# Side-chain swaps in a minibinder against holo-[acyl-carrier-protein] synthase

The target is holo-[acyl-carrier-protein] synthase from Pseudomonadota, the enzyme that attaches a phosphopantetheine arm to acyl carrier protein. The site is mostly a surface of β-strands, and the binder is a 75-residue miniprotein that meets it with strands of its own.

Target sequence: MIYGIGTDLVDIQRIKRMKSLDSFANKILGKLELEEYTCMNNLKAQYLGKQFAAKEAFVKALGTGFRNPIFPSDIEIIRNDLGQPEIVLSESAKSYVEDLGIIKSHVSLADESNHLIAFAVLET

Starting binder sequence: GKETPRSQDRYFSSSGKHLYVITFFIKDGEFLLRAEIYKYDKKTDELTFLDEGVIDAEKNKVLTFDEDKKKLIER

Modelled complex:
């Protein structure tokens, strides 16, 4: 059963025009994502845009937006060995989500010109 | 306007009883998401269309499945 499907659209140029990508990264990324981000030489703006779009899509699907107990860093988007994005939640976010009866989440990302597009599906 | 598909993802529900098909497309300059739900019968290997919903990727809208109506609804 679908609890919610959320989507988000990010204009990459808005990310590229930020005064400090590192400052934005520290605000929105979790520990595992920061480790991946700091190893990048190029495409930092694309990475941040993708991560943010996916996090937004997730909290839209959840119906809450970013608010206690779920902030952007609580929703990590990690790539598996096949390069597929997967959602890893902090303990507090996981507890909140599980209390709603949500048993699985899916995330997907797509690029279109200067837009980064994400969706998330939450299942009960 | 004419619909232009940009990407499509397909996956079975955790129970294996449903197939979800998610399509991003552009129509009249708007980025849209279409979600389709099919019931899957393992014994016959057949899919039966249940419903579809469409949302604007730029708006704060969500699709959910209403169990009583057996339909995708926007909230």
């Amino acid at each position: 059963m679908i609890y919610g499907i959320g989507t988000d659209l990010v204009d990459i140029q808005r990310i590229k025009r930020m005064k400090s990508l590192d400052s934005f990264a520290n605000k929105i990324l979790g520990k595992l994502e920061l480790e991946e981000y700091t190893c990048m030489n190029n495409l930092k703006a694309q990475y941040l845009g993708k991560q943010f779009a996916a996090k937004e899509a997730f909290v839209k699907a959840l119906g809450t937006g970013f608010r206690n107990p779920i902030f952007p860093s609580d929703i990590e988007i990690i790539r598996n060995d096949l390069g597929q994005p997967e959602i890893v939640l902090s303990e507090s976010a996981k507890s909140y989500v599980e209390d709603l009866g949500i048993i699985k989440s899916h995330v997907s990302l797509a690029d279109e010109s200067n837009h980064l597009i994400a969706f998330a599906v939450l299942e009960t | 306007g004419k619909e232009t598909p940009r990407s499509q993802d397909r996956y079975f529900s955790s129970s294996g009883k449903h197939l979800y098909v998610i399509t991003f497309f552009i129509k009249d300059g708007e980025f849209l998401l279409r979600a389709e739900i099919y019931k899957y019968d393992k014994k016959t290997d057949e899919l039966t269309f249940l419903d579809e919903g469409v949302i604007d990727a730029e708006k704060n809208k969500v699709l959910t499945f209403d169990e009583d109506k057996k339909k995708l609804i926007e909230r």

On the target, the site includes the strand running from M1 to L9, a hydrophobic patch around I117, F119 and V121, and the helical residues K60 and A61. Target H106, S108, E112 and E123 add polar groups.

The structures and binding effects described here may be plausible, but all are computed, not measured. Each variant is compared with the parent sequence, meaning the best design up to that point. Swaps always name binder residues.

## I22K

Binder I22, in strand 2, rests against target F119 and V121. With lysine here, the variant comes out far behind in the prediction. The model finds no reliable placement for it, probably because burying a charge against two hydrophobic side chains costs hydration and offers nothing in return. I22 stays.

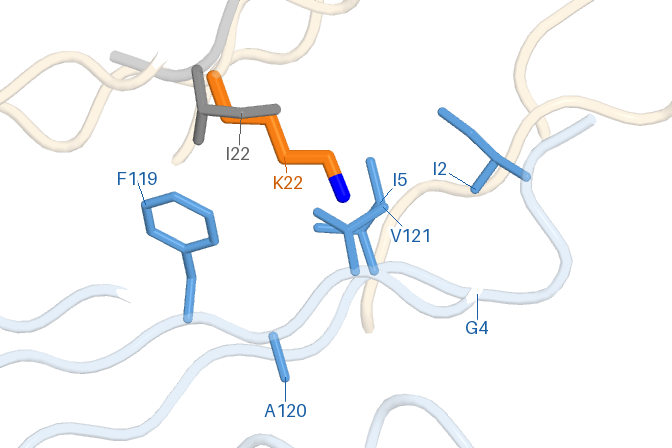
I22K laid onto the parent's pose near target F119 and V121, with the old side chain gray, the new one orange and target residues blue. Dashes in these pictures mark polar contacts in a single prediction; the text goes by what most predictions agree on, which may be fewer bonds.

## F31Q and L72Y

Binder F31, in strand 3, lies against target L9, E112 and H115, while L72, in binder strand 6, only grazes target I2. By the model, the double variant is much less likely to bind, and no dependable complex emerges. Losing the nonpolar ring is a reasonable suspect, but the tyrosine could also be responsible. Neither swap is kept.

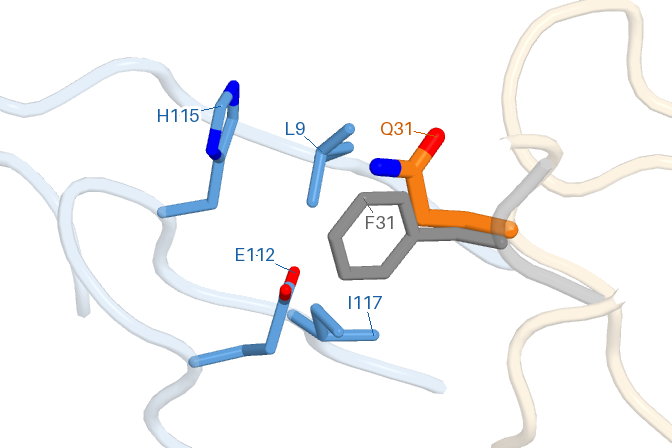
F31Q beside target L9, E112, H115 and I117.

## D56A

In binder strand 4, D56 makes only glancing contact with target T7. Alanine leaves the prediction about where it was. It is just as marginal to that threonine, suggesting that this side chain does little at the interface. The parent sequence is unchanged.

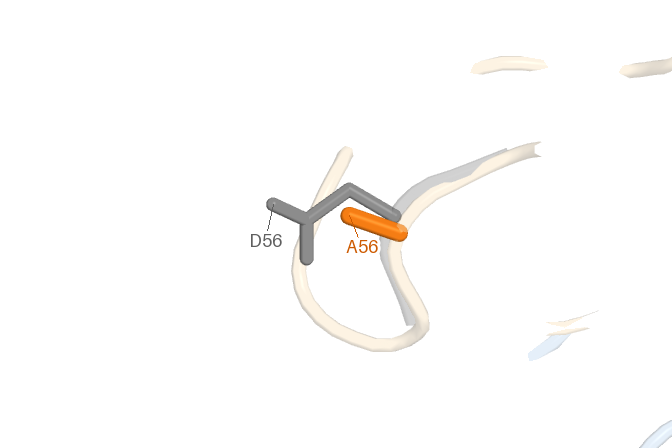
D56A, with no target residue near enough to be drawn.

## S7K

Binder S7, in strand 1, scarcely reaches target A110. The lysine variant comes out ahead in the prediction. K7 lies against target L109 and A110, and its long hydrocarbon stem probably covers surface that serine is too short to use. S7K enters the parent sequence.

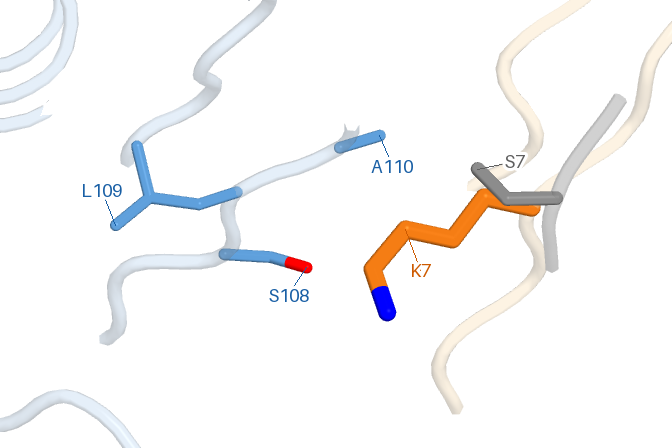
S7K alongside target S108, L109 and A110.

## L33M

From binder strand 3, L33 contacts target I5, T7 and F119. Methionine makes the design less likely to bind, by the model. It keeps target T7 and F119 but loses I5, while binder K7 trades some packing for hydrogen bonds. Branched leucine may fill this space better than a flexible, unbranched chain, and it is retained.

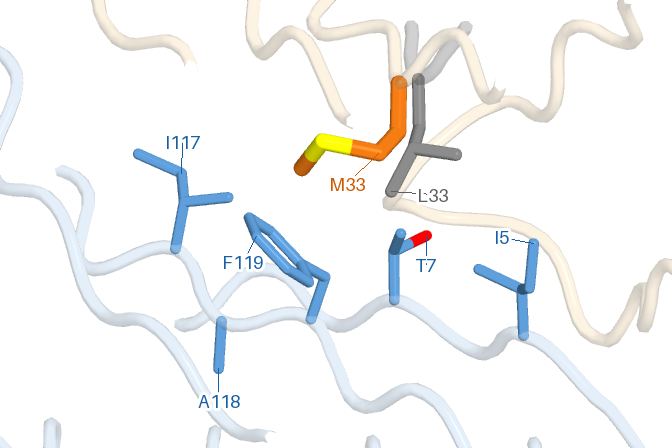
L33M among target I5, T7, I117 and F119.

## H18R

Binder H18, in strand 2, leans on target M1. The arginine variant comes out level with the parent sequence in the prediction and is not adopted. R18 finds no lasting partner, and binder F65 loses contacts with target M1 and I2. New hydrogen bonds from binder K7 and R75 to the target backbone may offset those losses.

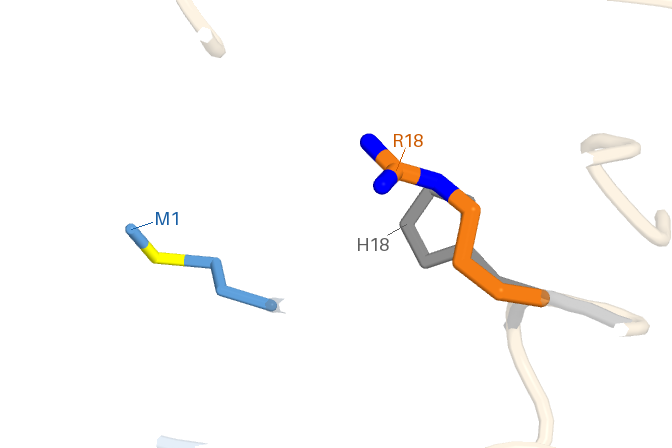
H18R next to target M1.

## F24Q

The ring of binder F24, also in strand 2, sits on target I117. By the model, binding is about as likely with glutamine. Q24 meets target F119 instead, and the backbone of binder K59 gains a hydrogen bond to target K60. An aromatic ring appears dispensable here, though the parent sequence keeps it.

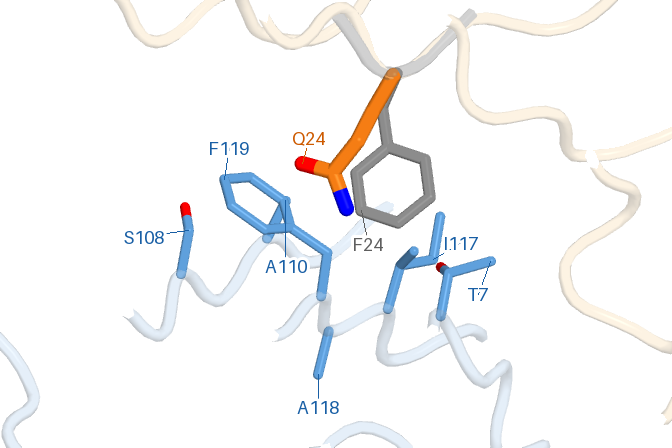
F24Q near target T7, I117 and F119.

## Y20V

In the parent sequence, Y20 of strand 2 contacts target I2. Shrinking it to valine makes little difference to the prediction. V20 still reaches that isoleucine, which may be all the position needs to do. Nearby, binder I37 loses target I2 while binder I22 gains target I5. The swap is set aside.

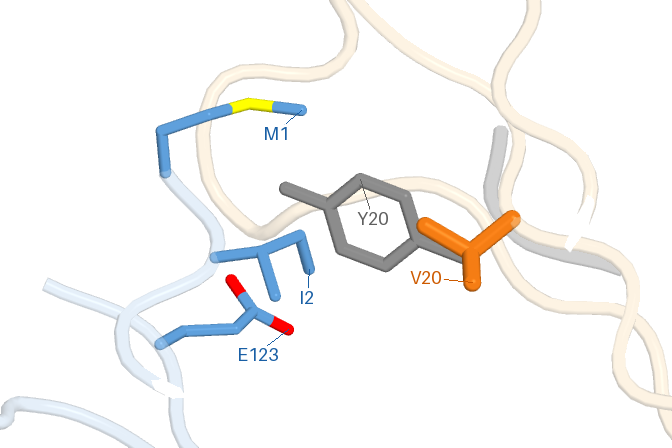
Y20V with target M1, I2 and E123.

## D9V

Binder D9, in strand 1, hydrogen-bonds to target S108 and touches target F119. Valine comes out neither ahead nor behind in the prediction. It gives up the hydrogen bond but stays against the ring, and binder K7 now bonds to target S108, perhaps compensating. D9 remains in the parent sequence.

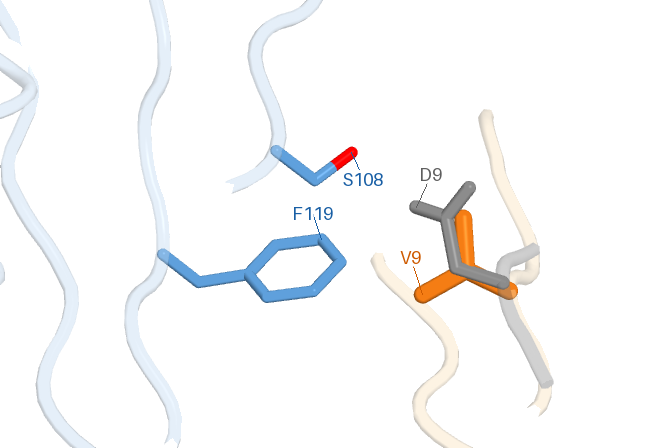
D9V facing target S108 and F119.

## K7S and T64S

Binder K7 lies on target L109 and A110, and T64, in binder strand 5, hydrogen-bonds to the backbone of target I2 and Y3. With serine at both positions, the variant falls behind in the prediction and is dropped.

S7 has no stable contact, and S64 only skims target I2, Y3 and G4. Undoing the favorable S7K probably explains at least part of the decline, so the cost of T64S alone is unknown.

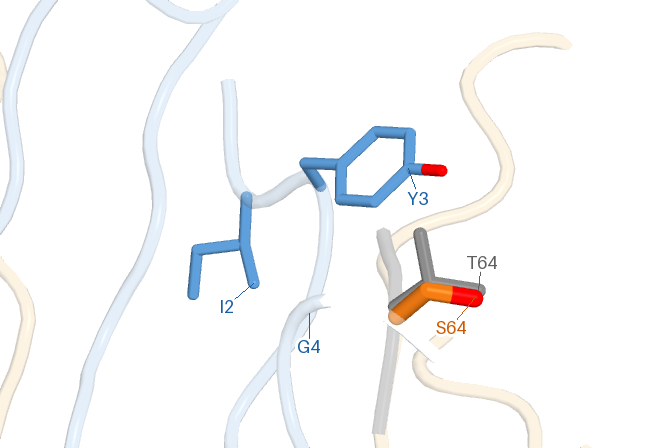
T64S beside target I2, Y3 and G4.

## D9E

This swap adds a methylene group to binder D9, the aspartate that bonds to target S108 and touches F119. By the model, the variant is more likely to bind. E9 preserves both interactions and also packs against target S108, while binder K7 exchanges packing on target L109 for a hydrogen bond to its backbone.

Since valine is neutral here, the gain may come from combining a polar tip with longer reach. D9E is carried forward.

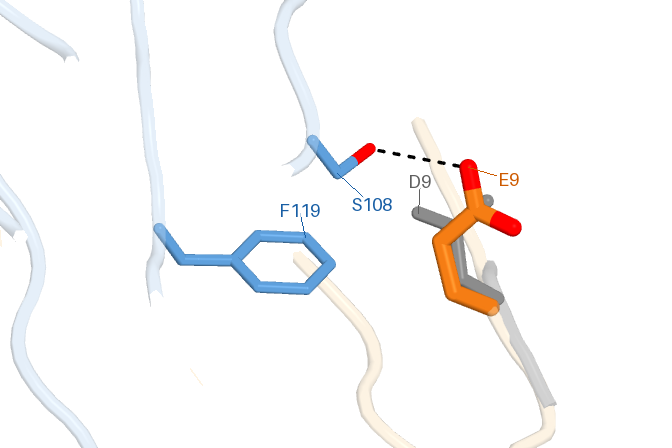
D9E facing target S108 and F119.

## Y11A and F65M

Binder Y11, in strand 1, covers target H106 and F119. In strand 5, binder F65 touches target M1 and pairs backbone to backbone with target I2. The prediction puts this variant far behind, with no trustworthy bound arrangement. Removing both aromatic rings likely strips away packing, although the blame cannot be divided between them. Both swaps are discarded.

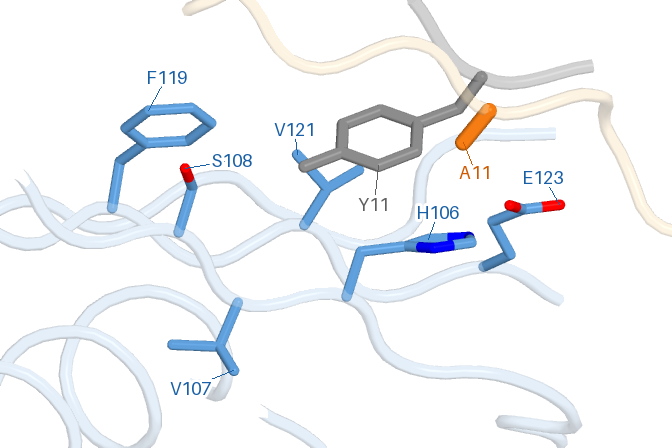
Y11A near target H106, F119 and V121.

## R6I

Binder R6, in strand 1, lies against target E112 and forms a salt bridge with it. Isoleucine comes out far ahead in the prediction and joins the parent sequence.

The salt bridge is gone, but I6 still touches target E112 and adds target I117. Binder F24 also gains target L9 and F119. An exposed salt bridge is often worth little because water competes for both charges, so a more continuous hydrophobic patch may be the better trade.

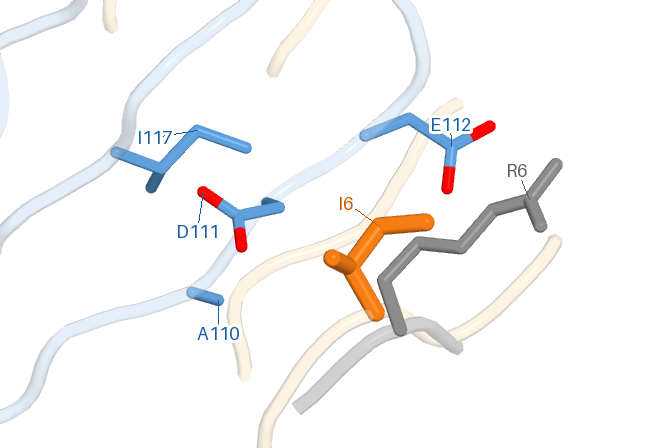
R6I with target A110, D111, E112 and I117.

## K59S

Binder K59 sits in a loop and only brushes target K60. The serine variant is much less likely to bind, by the model, so K59 stays.

S59 holds no steady contact, and its neighbors change partners. Binder N60 gains hydrogen bonds to target T7, but binder V62 loses target G4 and K60, and binder L63 loses its backbone pairing with target I5. The lysine's own contacts do not explain the result. The swap may reshape the loop and loosen strand 5.

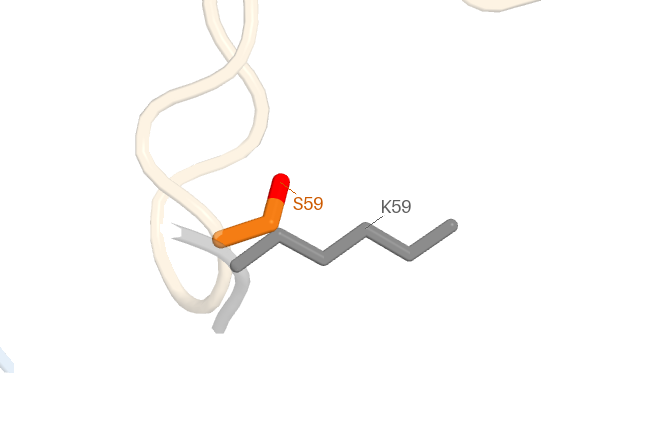
K59S, with no target residue close enough to appear.

## F24L and E58A

Binder F24 now contacts target L9, I117 and F119, and E58, in a binder loop, also rests on target L9. Together, the swaps move the design ahead in the prediction, and both are kept.

L24 touches only target I117, A58 hardly reaches target L9, and binder K7 loses target A110. These thinner contacts do not account for the gain. Relief of crowding or removal of a charge beside a leucine could contribute, but neither swap is tested alone.

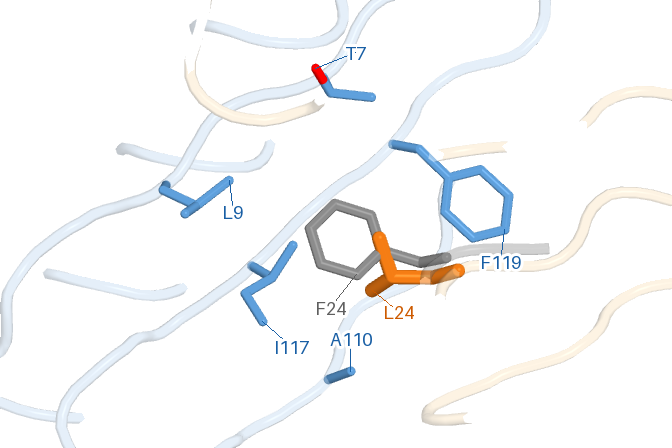
F24L among target L9, I117 and F119.

## F31L

In this parent sequence, binder F31 spans target L9, E112, H115 and I117. The prediction is essentially unchanged with leucine. L31 holds on to target L9 and I117 while letting go of the polar pair, which suggests that the hydrophobic contacts are the useful ones. The swap is not taken up.

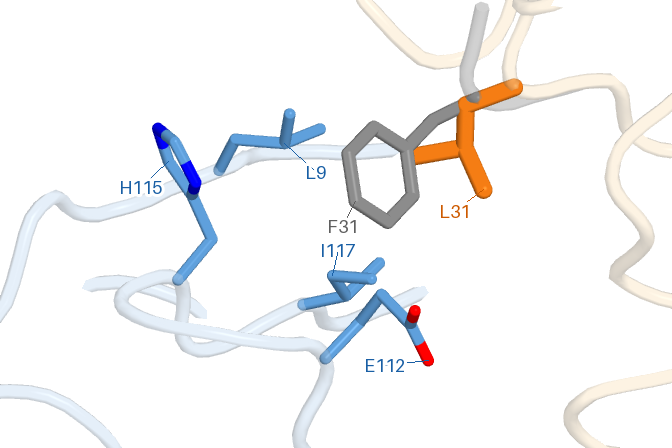
F31L beside target L9, E112, H115 and I117.

## I6N and S14D

Binder I6 touches target E112, while S14, in a binder loop, hydrogen-bonds to target E123 through both backbone and side chain. This variant is less likely to bind, by the model, and the parent sequence stands.

N6 forms a hydrogen bond to target E112, and D14 leaves target E123 for I103. Aspartate may be repelled by its former glutamate partner, and asparagine sacrifices nonpolar surface. Either could cause the decline.

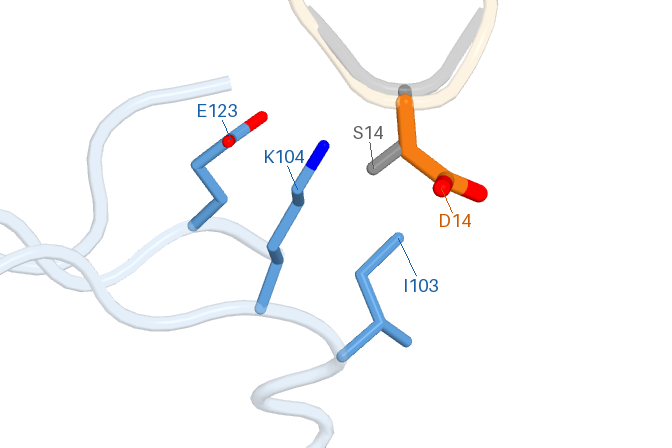
S14D near target I103, K104 and E123.

## F31V

Here a small, branched side chain replaces binder F31, which contacts target L9, E112, H115 and I117. Variant and parent sequence come out about even in the prediction. Like leucine, V31 retains target L9 and I117, and binder Y11 and L24 both pick up target F119. A modest hydrophobic residue seems sufficient, though F31 is kept.

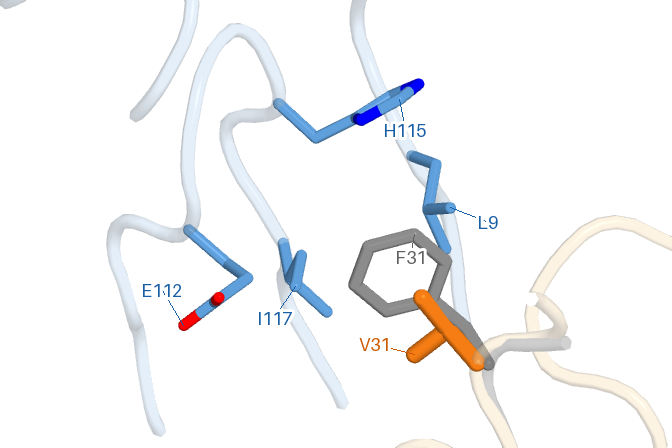
F31V beside target L9, E112, H115 and I117.

## Y11F

Binder Y11 rests against target H106, and this swap removes only its hydroxyl. The variant comes out behind in the prediction. F11 still meets target H106 and even adds V121, so the contacts offer no clear explanation. The hydroxyl may suit these partly polar surroundings, although no hydrogen bond from it to the target is seen. Y11 stays.

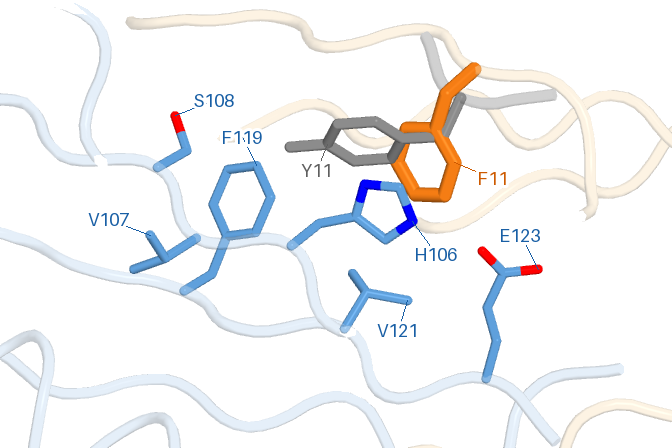
Y11F near target H106, S108, F119 and V121.

## The best design in the series

The highest-ranked design carries R6I, S7K, D9E, F24L and E58A. It comes out far ahead of the starting binder in the prediction, and its interface is modelled with confidence.

Final binder sequence: GKETPIKQERYFSSSGKHLYVITLFIKDGEFLLRAEIYKYDKKTDELTFLDEGVIDAAKNKVLTFDEDKKKLIER

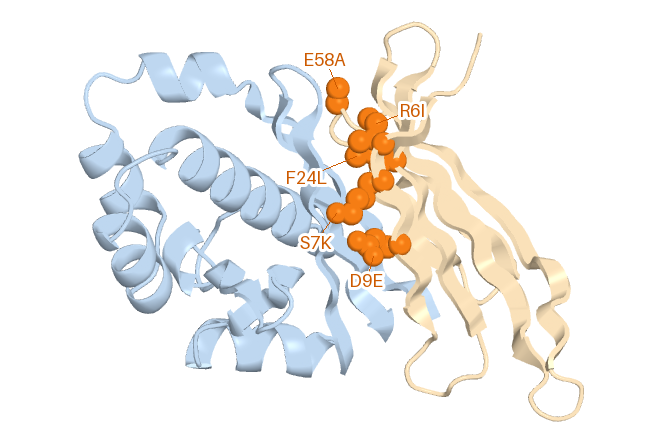
The whole final complex, with the target pale blue, the binder pale orange and side chains that differ from the start as orange spheres.

## What this target wants from a binder

The predictions favor a hydrophobic center, with binder I22 on target F119 and V121, and binder L33 on target I5, T7 and F119. Lysine at 22 and methionine at 33 are swaps to avoid. Binder position 31 accepts phenylalanine, leucine or valine, and neither position 20 nor 24 needs a ring.

Along binder strand 1, the model prefers isoleucine to arginine at 6, lysine's reach at 7, glutamate at 9 against target S108, and tyrosine at 11 against target H106. Keeping binder S14 opposite target E123 looks prudent, although that evidence comes from a double swap.

The favored designs also pair the backbones of binder L63 and F65 with target I5 and I2, with binder T64 adding a hydrogen bond to the target backbone. They keep K59 in the preceding binder loop, where serine is predicted to be very costly even though the lysine hardly meets the target.